Engineer: The target is a response regulator receiver protein from Bacteroidales, possibly just one domain of it: MTKQGTILIVDDNKGVLAAIDMLLSGTFKKVITISNPNRIPAMLETENIDVVLLDMNFSSGINNGNEGIFWLGEIRKISNDLPVVLFTAYADIELAVKTVKEGATDFVVKPWDNAKLIATLLSAYRLRQSQTEVKQLRKNEESIRAVCIRIFS

The starting design is a 92-residue minibinder: SEEERKRRKRLKKEYLKEAKELLDEAEKLIKKMKDPKYKKKSEDFYKILKKNVNEMEADKGEVSYQQIEELLLWLVQLRILIEFVKKQIKKQ

This is the structural model for those sequences.
Amino acid sequence: MTKQGTILIVDDNKGVLAAIDMLLSGTFKKVITISNPNRIPAMLETENIDVVLLDMNFSSGINNGNEGIFWLGEIRKISNDLPVVLFTAYADIELAVKTVKEGATDFVVKPWDNAKLIATLLSAYRLRQSQTEVKQLRKNEESIRAVCIRIFS
Amino acid sequence: SEEERKRRKRLKKEYLKEAKELLDEAEKLIKKMKDPKYKKKSEDFYKILKKNVNEMEADKGEVSYQQIEELLLWLVQLRILIEFVKKQIKKQ
Repeated sequence: MTKQGTILIVDDNKGVLAAIDMLLSGTFKKVITISNPNRIPAMLETENIDVVLLDMNFSSGINNGNEGIFWLGEIRKISNDLPVVLFTAYADIELAVKTVKEGATDFVVKPWDNAKLIATLLSAYRLRQSQTEVKQLRKNEESIRAVCIRIFS
Repeated sequence: SEEERKRRKRLKKEYLKEAKELLDEAEKLIKKMKDPKYKKKSEDFYKILKKNVNEMEADKGEVSYQQIEELLLWLVQLRILIEFVKKQIKKQ
């Protein structure tokens, strides 16, 4: 099985980051972990990120319980359709459901089932691949239209 | 309620016992690792988990459900560490 894709994991719990890095190393080509969500914009600009796993709560956040919504919004300013999977505690499930309705791709509850987490992230990755293929087809159609206009005008 | 407090105390004791058993297993497996980079990565993760479990065990206060959730999360992390180390040992 060929490993593909780059995933960004954002969580301020060092143990969670280490665990997910080890868990996903056999599945994704590149796993990037950060503990400071303020680094998200720089990471999206400098790395080719295919999926984000985003913690809902950060201990340093401005608005505990709503940090997932804020950072989803920041990610959407940079990339409208980058898949974002929320990583949430049981107490925050209702907020996670609301955030999926507001544009997050899916959510996973902590503590997690390893197989389900992997499957959820792979599903998000396949969505990313489909988005990329559609964008390429649109570029090809635009190139064909441009050539047609020159010939017939 | 008093029943909920007794249940939380029992669960903490049970999960701590399991965590300590997994920590012992992880330590033994890590000693068998030959790749220094993966060994250091595993040792660093082990130290985080061991510190967390030891601090939880030393806490004699009332047991909260948040502490139970933390223990369950650490058990998942310990199992991931052990499986990772086992895979690396097989490759060497």

Where do they meet?

Analyst: On a largely nonpolar patch of the target. From the binder's second helix, K41 forms a salt bridge with target D21 and touches M22, while F45 covers G15, A18, A19 and M22. From its third helix, L73, V76, Q77, I80, L81 and F84 line a surface that includes target A19, M22, L23, P111 and W112. Every structure and outcome here is computed, and none is measured.

Engineer: How's binding affected by I80Q in the binder?

Analyst: Very negatively, by prediction. I80 nestles among target A19, L23, W112 and N114, and with glutamine the binder has no reliable placement. A polar amide probably suits that greasy spot poorly.

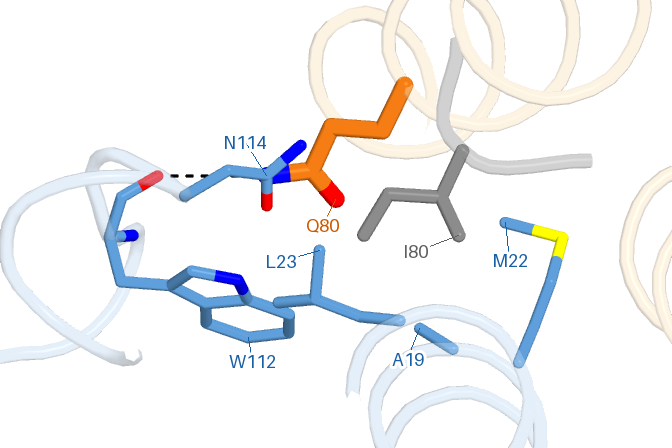
Binder I80Q near target A19, L23, W112 and N114, with the old side chain gray, the new one orange and target residues blue. These views use one predicted model apiece and draw its polar contacts as dashes; only those that persist from model to model count as bonds in the text.

Engineer: Does the R7E, L73I variant enhance binding?

Analyst: Yes, it's predicted to, and it becomes the parent. Position 7, in the first helix, makes no lasting target contact with either residue. At 73, isoleucine keeps target P111 and W112 but trades V16 for K110, and binder L72 now meets P111. That suggests a better fit along this stretch, though the pair alone can't assign credit.

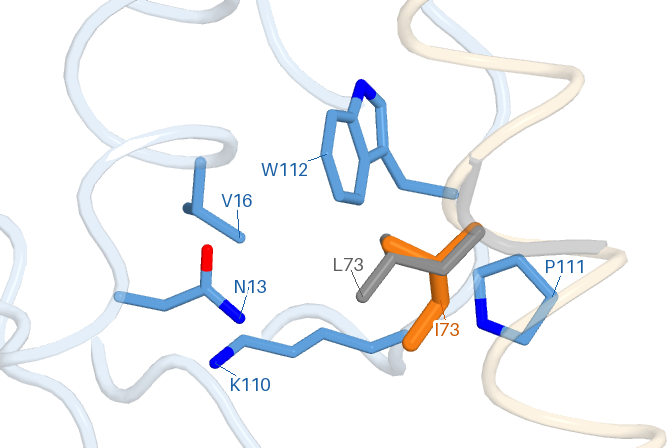
Binder L73I beside target V16, K110, P111 and W112.

Engineer: Does F84L strengthen the binder's hold?

Analyst: No, predicted binding gets much weaker. F84 lies against target M22, and the leucine variant has no dependable pose. Methionine pairs well with aromatic rings, which leucine may be too small to replace.

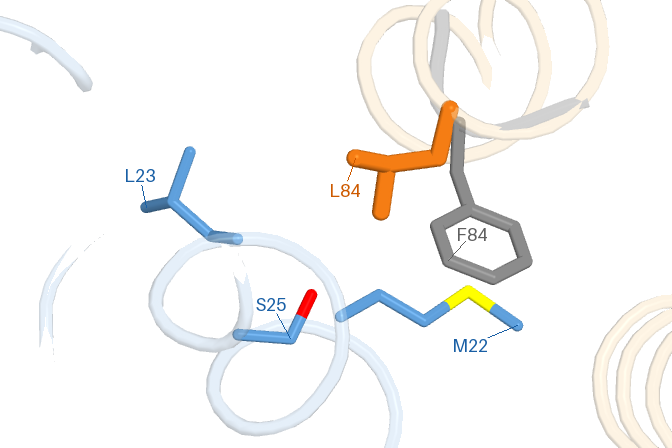
Binder F84L near target M22 and L23, with the variant laid onto the earlier design's pose.

Engineer: If we make L81V and F84Y, do we lose affinity?

Analyst: Yes, predicted affinity falls sharply. Both parent residues rest on target M22. Y84 still does, but the shorter V81 only grazes it. Either the thinner packing or the added hydroxyl could be responsible.

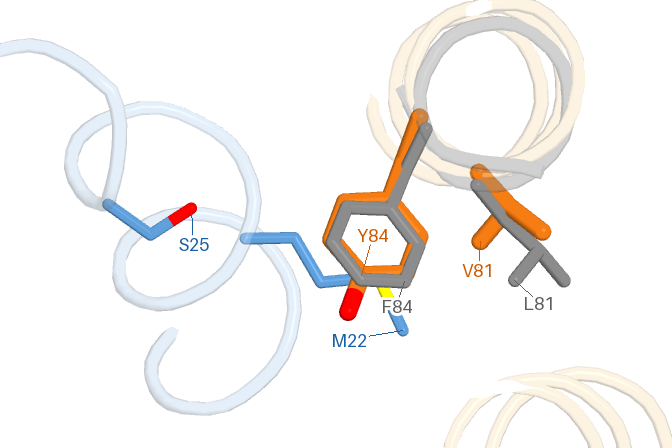
Binder L81V and F84Y near target M22 and S25.

Engineer: I'm thinking about I73L, back to the starting residue. Worth it?

Analyst: Probably not; binding is predicted to fall. Leucine regains target V16 and gives up K110. Since E7 stays in place, this isolates position 73 and supports isoleucine as a source of the earlier gain, perhaps through its different branching.

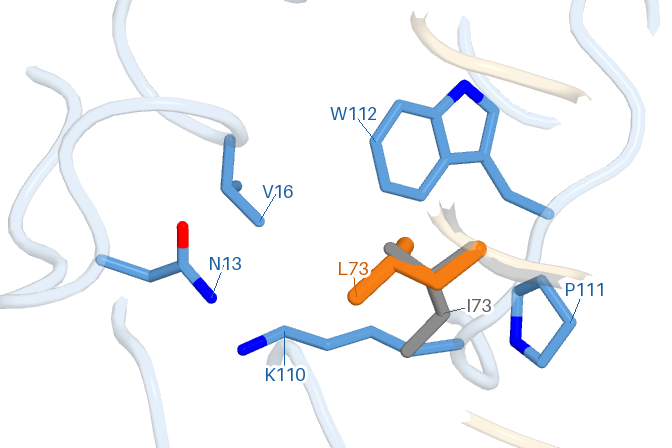
Binder I73L beside target V16, K110, P111 and W112.

Engineer: What does Q77A do to binding?

Analyst: It improves it in the prediction, so this is the new parent. Q77 lies over target G15 and A19, whereas alanine just brushes A19. Binder F45 loses G15, but I80 gains M22. Removing a long polar side chain may let the helix settle better onto the nonpolar surface.

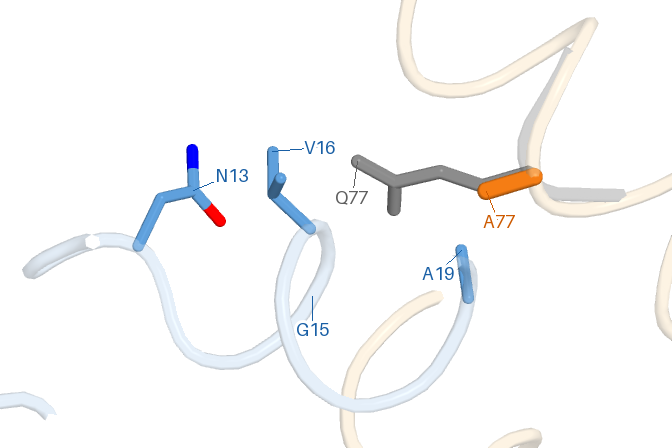
Binder Q77A facing target G15, V16 and A19.

Engineer: Does the K41I, I73W variant enhance binding?

Analyst: No, a large reduction is predicted, with no trustworthy pose. Isoleucine can't reproduce K41's salt bridge to target D21, and tryptophan may crowd the space by P111 and W112. Either mutation could do the damage.

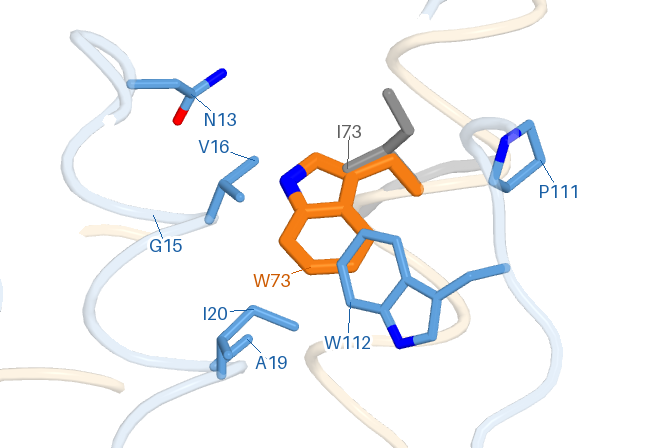
Binder I73W near target V16, P111 and W112, with the variant laid onto the earlier design's pose.

Engineer: Does K41F tighten the binder's grip?

Analyst: No, the modelled grip is far weaker. Phenylalanine keeps the contact with target M22 but loses the salt bridge to D21. As the only mutation, it suggests that the charge pairing matters and that nonpolar contact can't substitute.

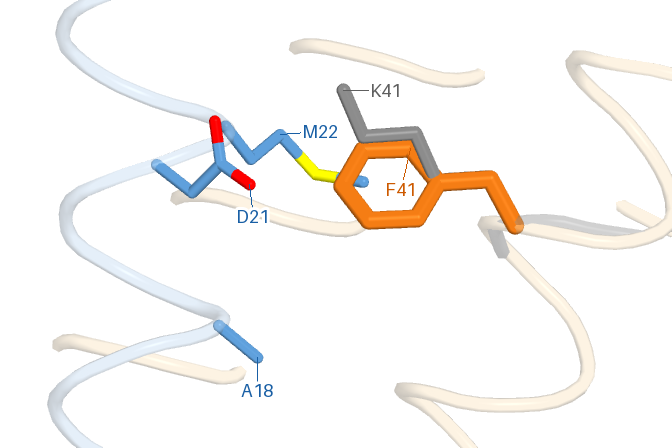
Binder K41F beside target A18, D21 and M22.

Engineer: With K6Q and F84W, do we lose affinity?

Analyst: No, predicted affinity is about the same, and the parent stays. Neither residue at 6 engages the target steadily. W84 leans on target M22 as F84 does, consistent with a large aromatic face being useful there.

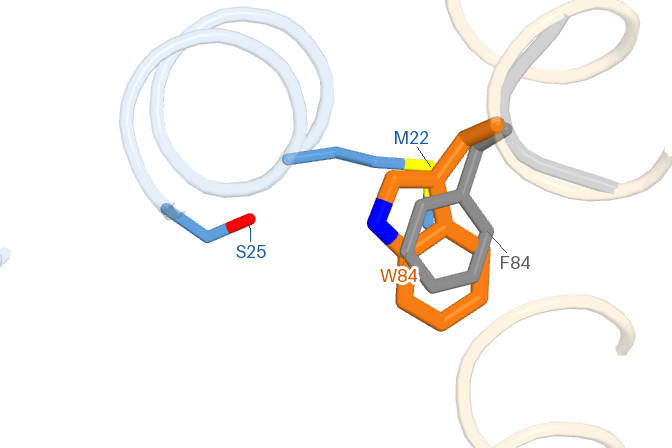
Binder F84W near target M22 and S25.

Engineer: What about F45Y with F84Y? Worth it?

Analyst: Probably not; a steep drop in binding is expected. Y45 keeps target A18 and M22 and adds a hydrogen bond to D21, but loses A19. Y84 stays on M22. Shedding water from the hydroxyls may cost more than the new bond repays, though neither mutation is isolated.

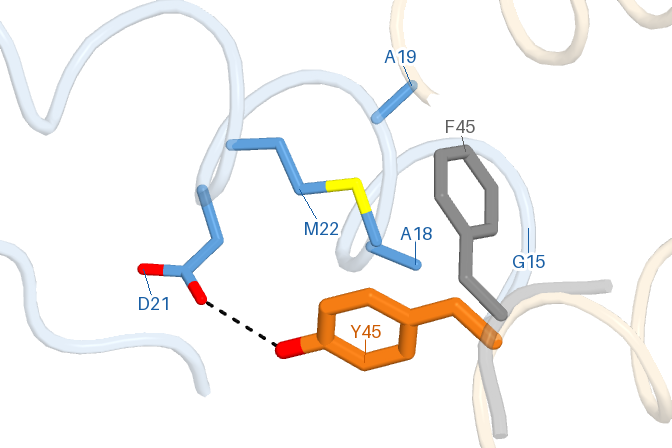
Binder F45Y near target A18, A19, D21 and M22.

Engineer: How's binding affected by E69D?

Analyst: It isn't, really, in the prediction, so we keep the parent. Binder E69, in the third helix, hydrogen-bonds to the backbone of target Y90. The shorter aspartate loses that bond and only skims P111, so the bond itself seems dispensable.

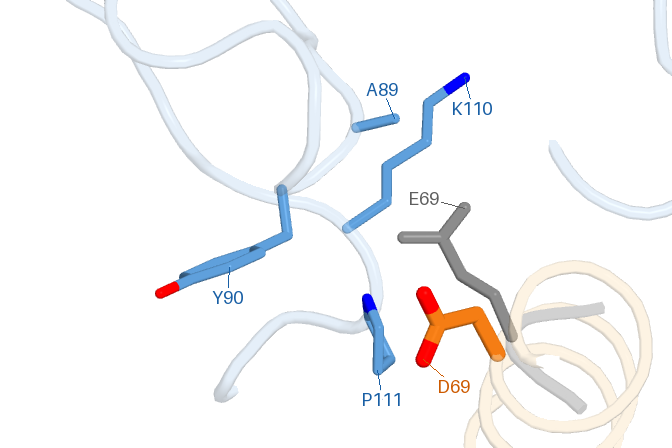
Binder E69D near target Y90, K110 and P111.

Engineer: Does the L81A, F84Y variant improve binding?

Analyst: No, computed binding is much reduced, and the binder's position becomes uncertain. Alanine removes most of a side chain that covers target M22. But F84Y is common to this and two earlier poor variants, so I can't single out L81A.

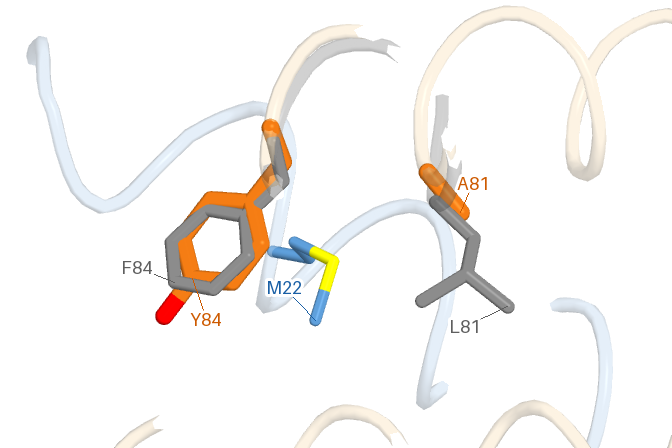
Binder L81A and F84Y near target M22, with the variant laid onto the earlier design's pose.

Engineer: Does E69S strengthen the hold on the target?

Analyst: No, it's predicted to weaken. Serine loses the bond to target Y90 and makes only glancing contact with K110 and P111. Aspartate loses that bond without penalty, so the difference may be negative charge near K110, though no salt bridge appears.

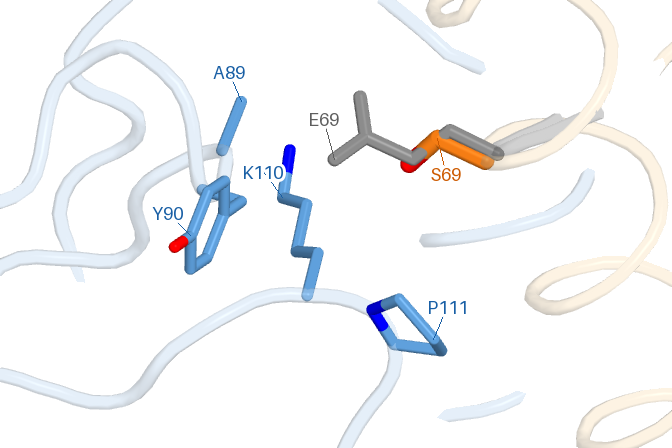
Binder E69S near target Y90, K110 and P111.

Engineer: If we make F45Y and L81F, does affinity drop?

Analyst: Yes, heavily, by prediction. Y45 gains a hydrogen bond to the backbone of target G15 but loses A19, while F81 keeps M22. Meanwhile binder K41 parts from D21 and M22, and binder I48 from target K14. The bulkier pair may displace the second helix.

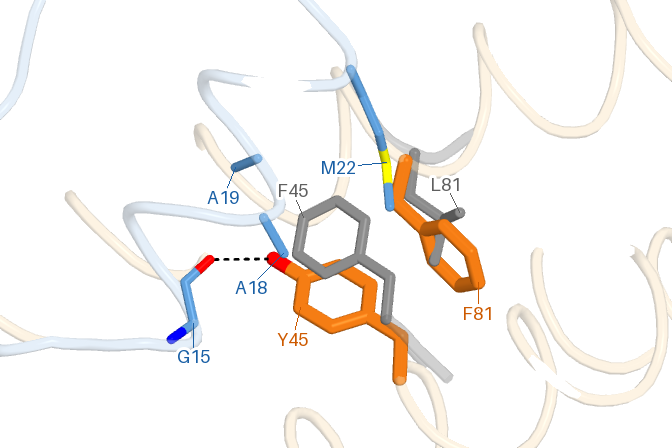
Binder F45Y and L81F near target G15, A18, A19 and M22.

Engineer: I'm considering I73N. Worth it?

Analyst: Probably not; binding is expected to fall. Asparagine keeps target P111 and W112 but, like leucine, misses K110. Its amide is also likely a poorer partner for those rings.

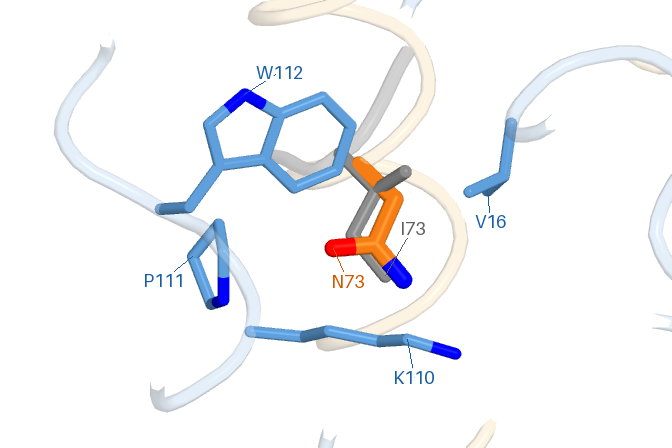
Binder I73N beside target K110, P111 and W112.

Engineer: How do Y65K and F84V affect binding?

Analyst: Very negatively, as modelled, and no convincing pose emerges. In the parent, binder Y65 only grazes target Y90, while F84 covers M22. Losing the ring at 84 would fit the F84L result, but Y65K may contribute.

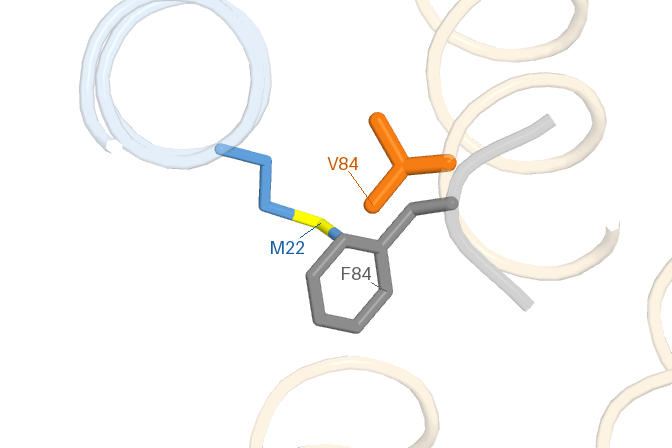
Binder F84V near target M22, with the variant laid onto the earlier design's pose.

Engineer: Which design comes out best overall?

Analyst: The one carrying R7E, L73I and Q77A. It's predicted to bind far better than the start, with a confidently modelled interface: SEEERKERKRLKKEYLKEAKELLDEAEKLIKKMKDPKYKKKSEDFYKILKKNVNEMEADKGEVSYQQIEELLIWLVALRILIEFVKKQIKKQ

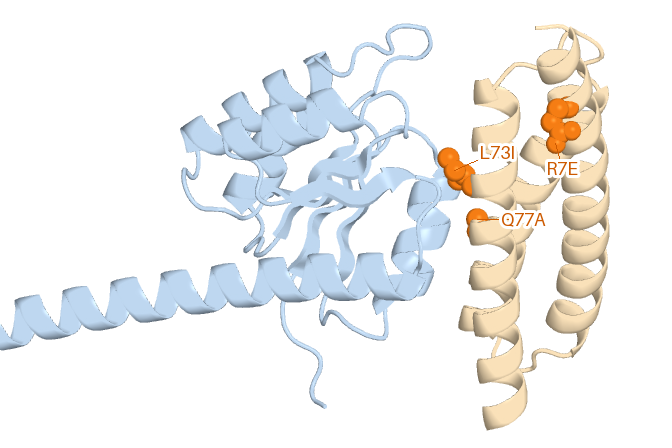
The whole final complex, with the target pale blue, the binder pale orange and side chains that differ from the start as orange spheres.

Engineer: So what does this target want from a binder?

Analyst: The predictions favor nonpolar coverage of target A19, M22, L23, P111 and W112, with charge alongside. On the binder, that means isoleucine at 80, isoleucine over leucine or asparagine at 73, small alanine at 77, and phenylalanine or tryptophan at 84. L72 and V76 add packing, though neither is varied. They also favor lysine at 41 to pair with target D21, and an acidic residue at 69.

They disfavor glutamine at 80, smaller aliphatic residues at 84 and nonpolar replacements at 41. F45 and L81 are best kept, and tyrosine at 84 avoided, although that evidence comes only from paired mutations.